# A minibinder against a bacterial DUF4258 protein

## The target surface

The binder covers a surface of a bacterial DUF4258 domain-containing protein that is built largely from β-strands, with loops and helices at its margins. It includes an exposed strand edge, aromatic and aliphatic side chains, and many acidic residues.

Target sequence: MSRDKKQGHEMGWTTVVWNDDPQDGNIEHVEQHGLTVEEVEHVLSDFDRMEVSRRSGLPIIFGFLPDGRRVAVVIEEFDDSTVYPVTAFEVRV

Starting binder sequence: SVYKVLRRFIRYARALLARPIPGDARRIIAGHLAVVERMLAGRVTAEDKRELPRILTSVVETVRDNGLPFQFQVRSLQ

The two are predicted to dock like this:
């Protein structure tokens, strides 16, 4: 399941949407996990695996940050070009 | 989910409309609010999801042009 998504994703997203609401915003959600907007954007631009969560049905992508941390980003795709990061967190390698 | 983004948008748009803003800006924001409210009242379709980036971009431009507070950012991935 996971490997087919990476190989079939011929177009990367060109656009990301961030919401800075302190209660419901996705910036706050990723920052609570020790990640920055820029780090999440790195993974959005350079991921090596995509899965679909059986619990939520949302896609999860995985990538490495330049510092070696492995990061998962749960996303909502608005269209082929535009993505909304729902949350992000470091995962064990 | 997209429903969370739509609800956040509605709250934000209503807050903007509660401010004293120029009539042209008011009309644009109110128009987009009505569209998103209709999406939430029914079943959100793939076409609705494709329209949302356009709506967000329009509101960001309107907010920028009128010195209003931002909540959403639409950024390029590069």
């Amino acid at each position: 399941m996971s490997r087919d998504k990476k190989q079939g994703h011929e177009m990367g997203w060109t656009t990301v949407v961030w919401n800075d609401d302190p209660q419901d915003g996705n910036i706050e959600h990723v920052e609570q996990h020790g990640l920055t907007v820029e780090e999440v954007e790195h993974v959005l631009s350079d991921f090596d695996r995509m899965e679909v969560s059986r619990r939520s049905g949302l896609p999860i992508i995985f990538g490495f940050l330049p510092d070696g941390r492995r990061v998962a980003v749960v996303i909502e795709e608005f269209d082929d070009s535009t993505v909304y990061p729902v949350t992000a967190f470091e995962v064990r390698v | 989910s997209v429903y969370k983004v739509l609800r956040r948008f509605i709250r934000y748009a209503r807050a903007l409309l509660a401010r004293p803003i120029p009539g042209d800006a008011r009309r644009i924001i109110a128009g987009h609010l009505a569209v998103v409210e209709r999406m939430l009242a029914g079943r959100v379709t793939a076409e609705d999801k494709r329209e949302l980036p356009r709506i967000l971009t329009s509101v960001v431009e309107t907010v920028r042009d009128n010195g209003l507070p931002f909540q959403f950012q639409v950024r390029s991935l590069q």

The binder lays its C-terminal segment alongside target residues T14 to D20. Its helix 1 faces target D24 and Y84, and its helix 3 faces target V17, E76, F78 and T82.

All structures here are predicted, and every effect on binding is computed from them rather than measured. Each round makes one substitution in the parent sequence, meaning the best design so far, and compares the variant with it.

## The paired strand and helix 3

Round 1 makes the substitution L77H near the binder's C-terminus, and predicted binding is reduced. The leucine nestles among target W13, T14, T15, V16, E41 and L44, with a backbone hydrogen bond to T14. The histidine variant cannot be placed reliably on the target. A flat, polar ring probably suits this partly hydrophobic site less well than a branched hydrocarbon.

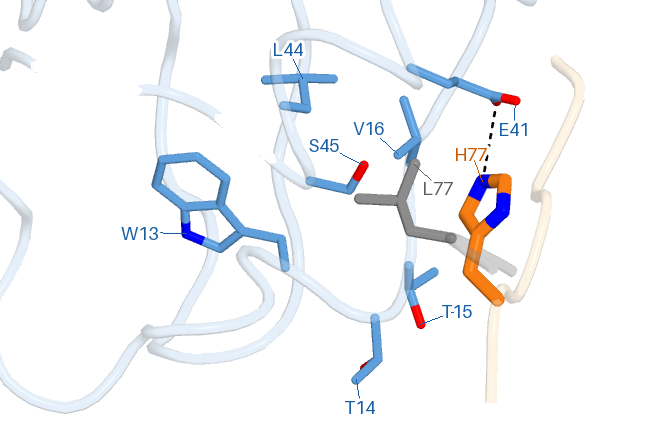
L77H beside target W13, T14, V16, E41 and L44, with the old side chain in gray, the new one in orange and target residues in blue. In every panel, a dashed line is a polar contact in that particular model; a bond that most other predictions lack is treated as absent in the text.

In round 2, Q73K on the binder's strand is predicted to impair binding. The glutamine pairs with target W18 through its backbone. Lysine could in principle do the same, so this contact does not explain why the variant lacks a dependable binding arrangement.

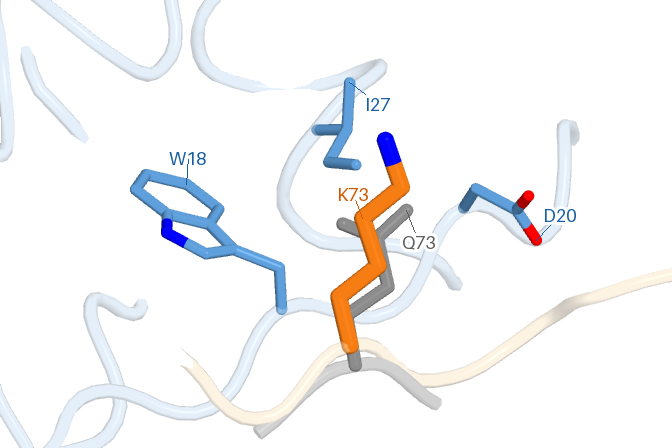
Q73K with target W18, D20 and I27.

Round 3 puts K49E into helix 3, and the calculation disfavors it. The lysine forms a salt bridge with target E76, whereas the variant yields no trustworthy complex. Glutamate would bring like charges together here, making repulsion a likely cause.

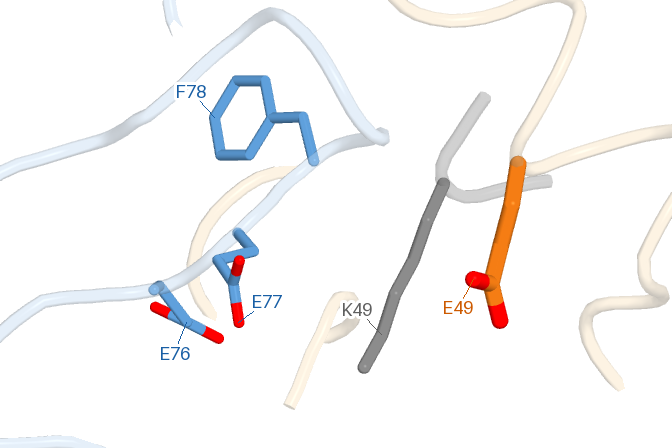
K49E with target E76, E77 and F78.

L56V, further along helix 3, is predicted to bind worse in round 4. The leucine rests against target V17. Valine is shorter and less comfortable in a helix, and either property could matter, but the variant's placement is too uncertain to tell.

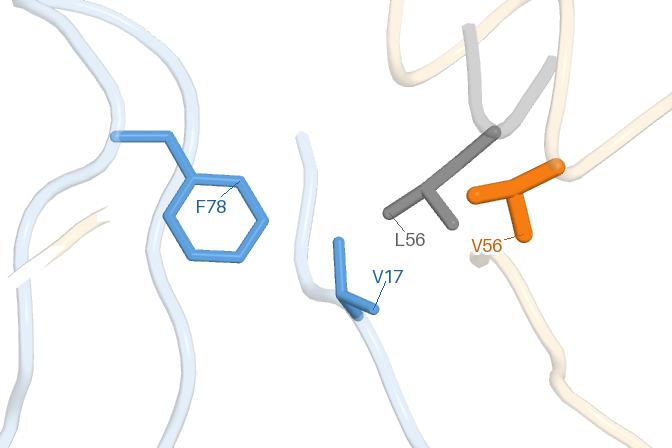
L56V with target V17 and F78.

Round 5 tests V74W on the strand, and predicted binding falls. The valine only grazes target T15 and V16, and with tryptophan no convincing complex emerges. A light contact need not mean spare room, and the bulky indole may crowd the paired strands.

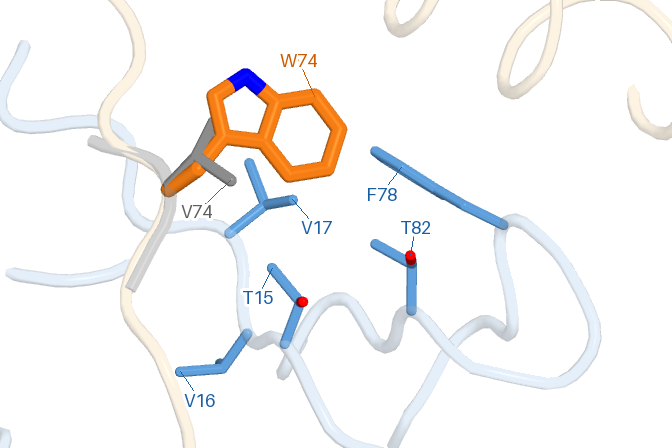
V74W with target T15, V16, V17, F78 and T82.

The calculation disfavors R75A, at the next strand position, in round 6. The arginine pairs with the backbone of target V16, lies against W18 and forms salt bridges with E38 and E41. Alanine can supply neither the reach nor the charge, which plausibly explains why this variant is not docked with confidence.

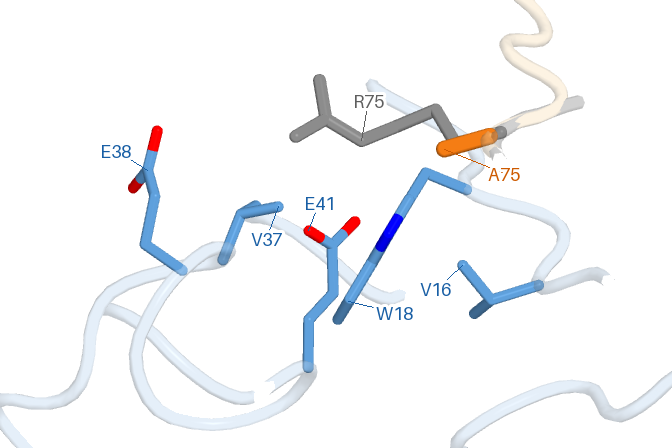
R75A with target V16, W18, V37, E38 and E41.

Round 7 tries R75W, which is also predicted to impair binding. Tryptophan offers a large surface but no positive charge for target E38 and E41, and again the binding mode is unresolved. Bulk alone appears not to replace arginine. The starting design remains the parent sequence.

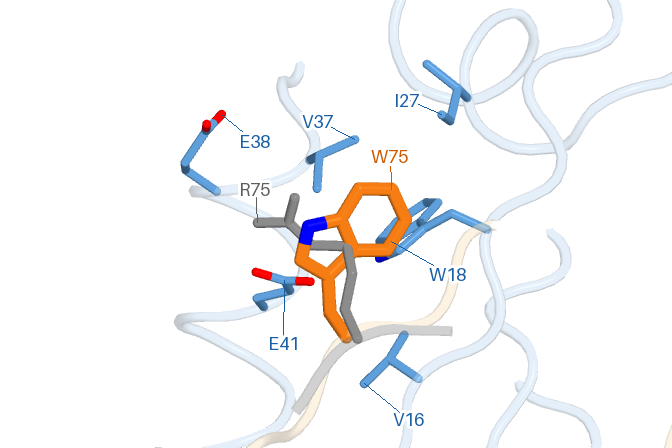
R75W with target V16, W18, I27, V37, E38 and E41.

## In and around the strand's flanking loops

Round 8 introduces F70K in the loop before the binder's strand, and predicted binding is greatly improved. Both phenylalanine and lysine merely brush target D20. Elsewhere, binder V5 loses its contact with target F78, and binder R8 loses its hydrogen bonds to target Y84 and the D24 backbone.

These contacts do not account for the gain. Lysine may suit an exposed position near an acidic loop better than a hydrophobic ring does, but that is an inference. F70K is carried forward into the parent sequence.

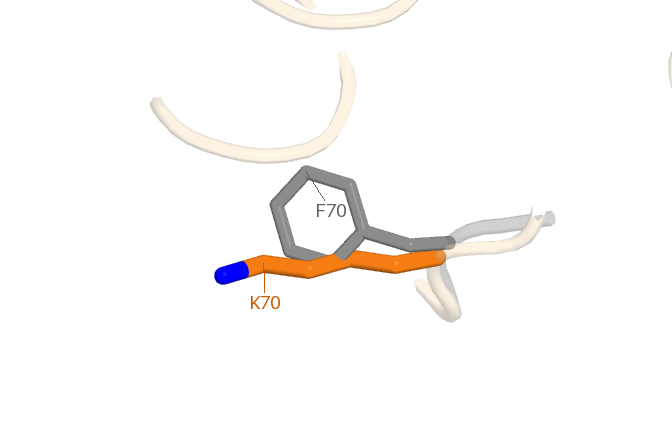
F70K, with no target residue near enough to be drawn.

In round 9, R50D in helix 3 is predicted to bind far worse than the new parent sequence. The arginine makes a backbone hydrogen bond with target F78 and leans on D79. Aspartate loses that bond and scarcely reaches D79, while binder V2 parts from target E76. A carboxylate next to target D79 probably pushes this part of the helix away.

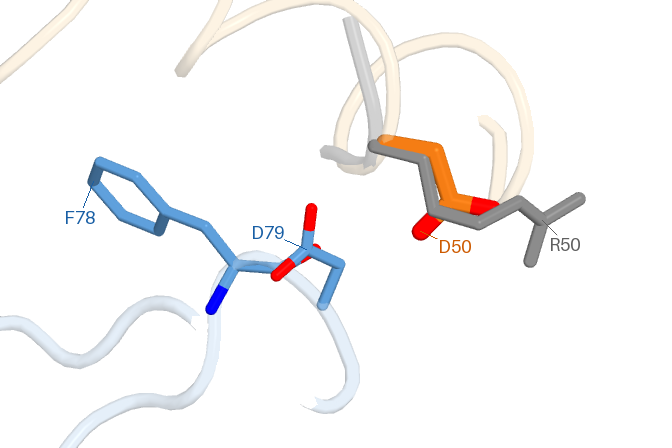
R50D with target F78 and D79.

Round 10 brings F72V to the strand, and the calculation strongly disfavors it. The phenylalanine ring lies against target N19, within the stretch where the backbones pair. The variant has no reliable modelled position, perhaps because valine is too small to provide the same support.

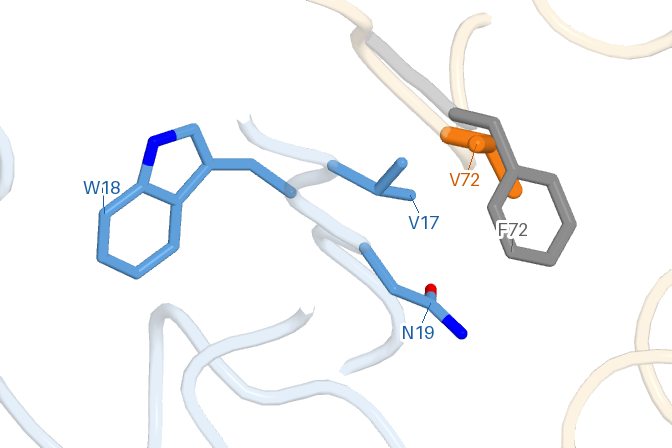
F72V with target V17, W18 and N19.

With L77Q in round 11, predicted binding is sharply reduced. Glutamine keeps the backbone bond to target T14 and still touches T14, V16 and E41, but it loses W13, T15 and L44. Contacts gained elsewhere do not compensate: binder V5, R8 and R75 reach target F78, the D24 backbone and V37, respectively. Together with L77H, this suggests that the site prefers a nonpolar side chain.

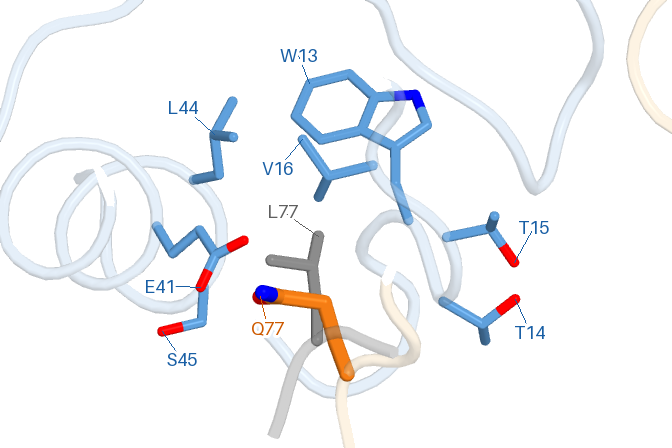
L77Q with target W13, T14, T15, V16, E41 and L44.

Round 12 tests F72S, which is predicted to impair binding severely. Serine removes the ring that covers target N19, and the complex can no longer be modelled with confidence. Since both a smaller nonpolar residue and a small polar one fare badly, the size or flat face of phenylalanine seems to be what matters.

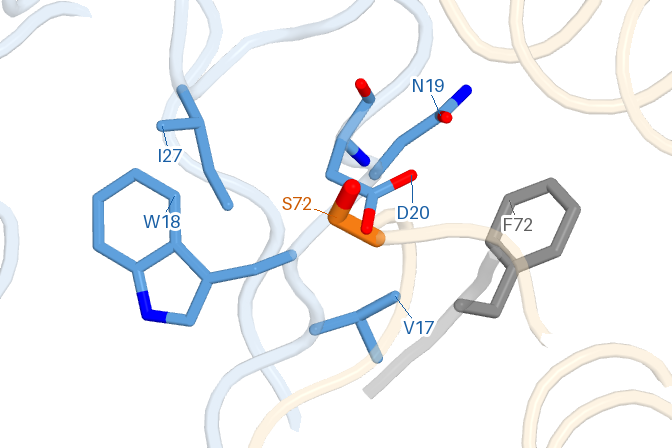
F72S, overlaid on the parent's pose, with target V17, W18, N19, D20 and I27.

Q71R, just before the strand, is strongly disfavored by the calculation in round 13. Arginine preserves the glutamine's backbone hydrogen bond with target D20 and adds packing against that residue. The only contact lost is between binder V2 and target E76, so the size of the drop is not clearly explained. A positive charge near this acidic loop does not automatically help.

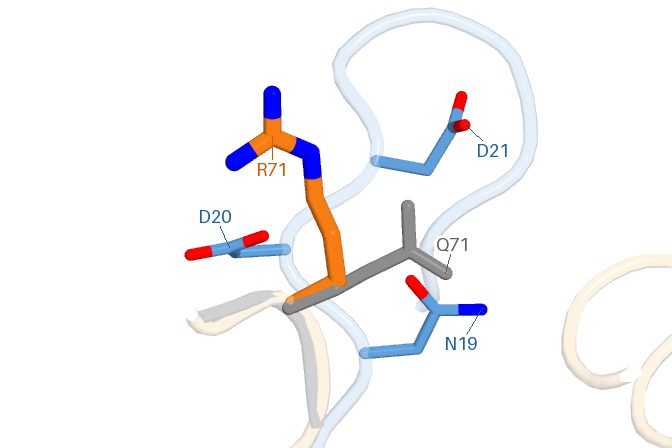
Q71R with target N19, D20 and D21.

## The N-terminal region and the acidic patches

Round 14 makes V2N at the binder's N-terminus, and predicted binding drops steeply. Valine sits against target E76, which asparagine hardly contacts. The salt bridge from binder K49 to target E76 also disappears, although binder R8 regains its hydrogen bond to the target D24 backbone. The valine may help keep this corner of the interface seated.

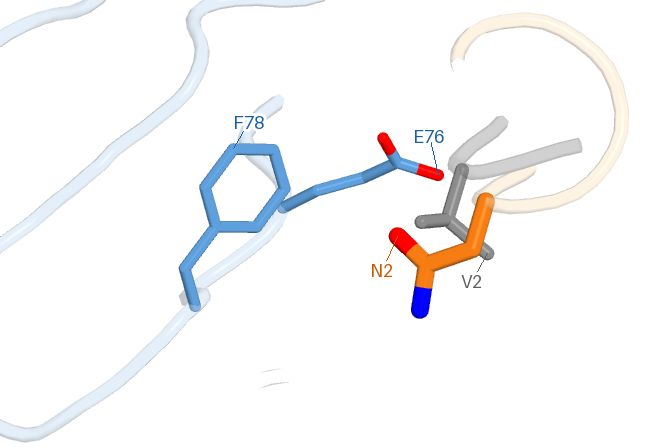
V2N with target E76 and F78.

In round 15, V5W in helix 1 is predicted to bind much worse. Valine touches target Y84, and tryptophan reaches F78 as well. Binder S1 gains a backbone hydrogen bond to target E76, and binder R75 meets target V37. However, binder V2 and K49 both lose target E76, and binder P53 loses target F78. The large ring seems to win its own contact by displacing its neighbors.

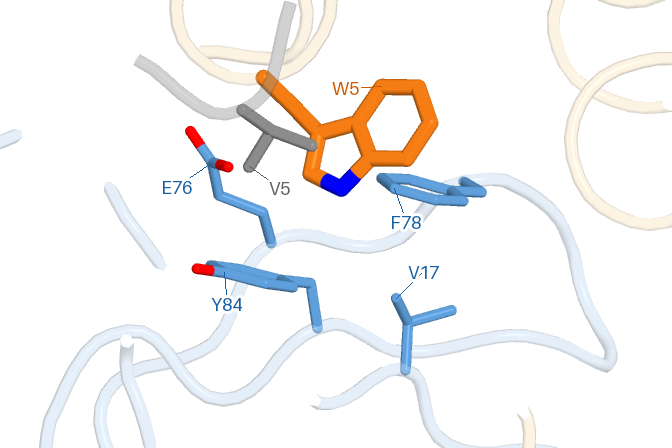
V5W with target V17, E76, F78 and Y84.

Round 16 reverses a charge on the strand with R75E, and predicted binding is greatly reduced. An acid replaces the arginine that bridges to target E38 and E41, and no credible docking results. Repulsion is a reasonable inference, and alanine, tryptophan and glutamate together point to a need for positive charge here.

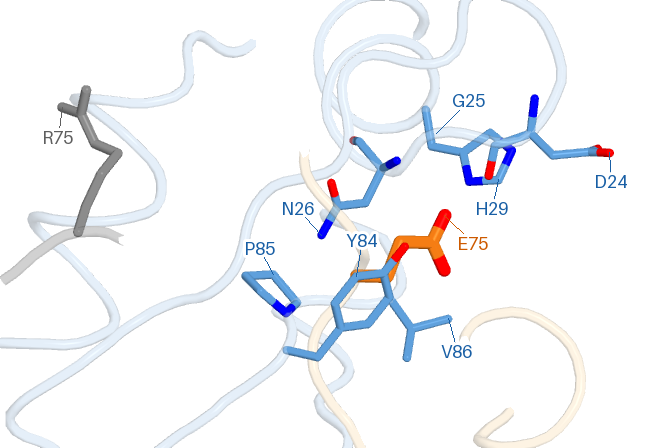
R75E, overlaid on the parent's pose, with target D24, G25, N26, H29, Y84, P85 and V86.

Round 17 places R8S in helix 1, and the calculation strongly favors it. In the parent sequence, the arginine forms salt bridges with target D21 and D24 and presses against D24. Serine instead hydrogen-bonds to target N19 and D21. Binder R11 gains a salt bridge with target D21, while binder R75 loses its packing against target W18.

The short side chain may let the helix settle against the acidic loop while a neighboring arginine supplies the charge. R8S joins F70K in the parent sequence.

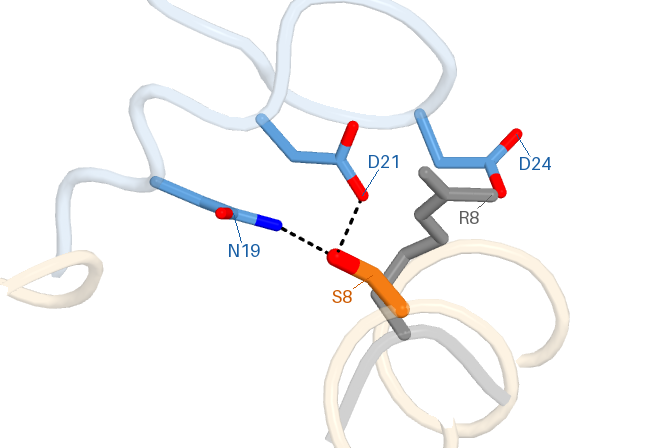
R8S with target N19, D21 and D24.

In round 18, K49Y leaves predicted binding essentially unchanged. Tyrosine replaces the salt bridge to target E76 with a hydrogen bond and, like the lysine, lies against target F78. Binder V2 loses its contact with target E76. Read alongside K49E, this suggests that the position can do without positive charge if it still donates a hydrogen bond. The parent sequence keeps K49.

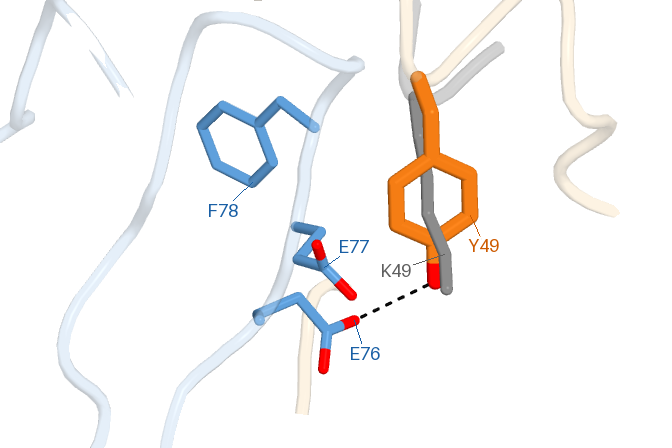
K49Y with target E76, E77 and F78.

## The whole interface

The best design in the series is R8S/F70K. It is predicted to bind far better than the starting design, and its interface is modelled with confidence.

Final binder sequence: SVYKVLRSFIRYARALLARPIPGDARRIIAGHLAVVERMLAGRVTAEDKRELPRILTSVVETVRDNGLPKQFQVRSLQ

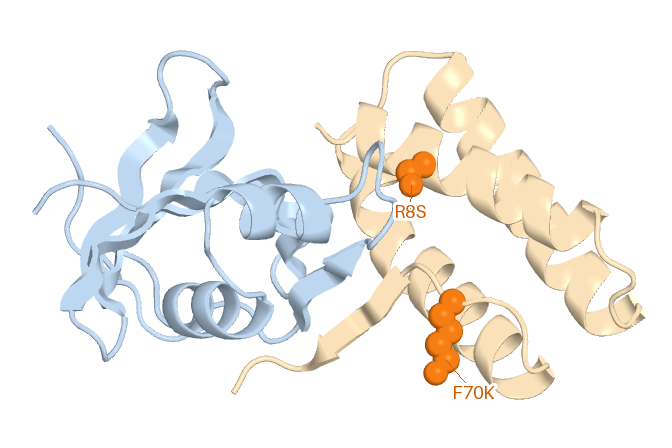
The whole R8S/F70K complex, with the target in pale blue, the binder in pale orange and the side chains that differ from the start as orange spheres.

The predictions favor a binder that extends the target's sheet, with the backbones of binder Q71, Q73, R75 and L77 pairing with target D20, W18, V16 and T14. Along this segment they favor an aromatic ring at 72 over target N19, arginine at 75 for target E41, and leucine at 77 among target W13, V16 and L44. Glutamine is preferred to the basic residues tried at binder positions 71 and 73, whereas lysine is preferred to phenylalanine at 70.

In helix 1, the predictions favor a small hydrogen-bonding residue at 8, with binder R7 and R11 pairing with the acids of the target loop. In helix 3, they favor lysine or tyrosine at 49 for target E76 and F78, arginine at 50 beside target D79, and leucine at 56 against target V17.

The changes to avoid in the binder, by the same calculations, are acids at 49, 50 and 75, tryptophan at 5, 74 and 75, polar replacements at 2 and 77, and smaller side chains at 56, 72 and 75.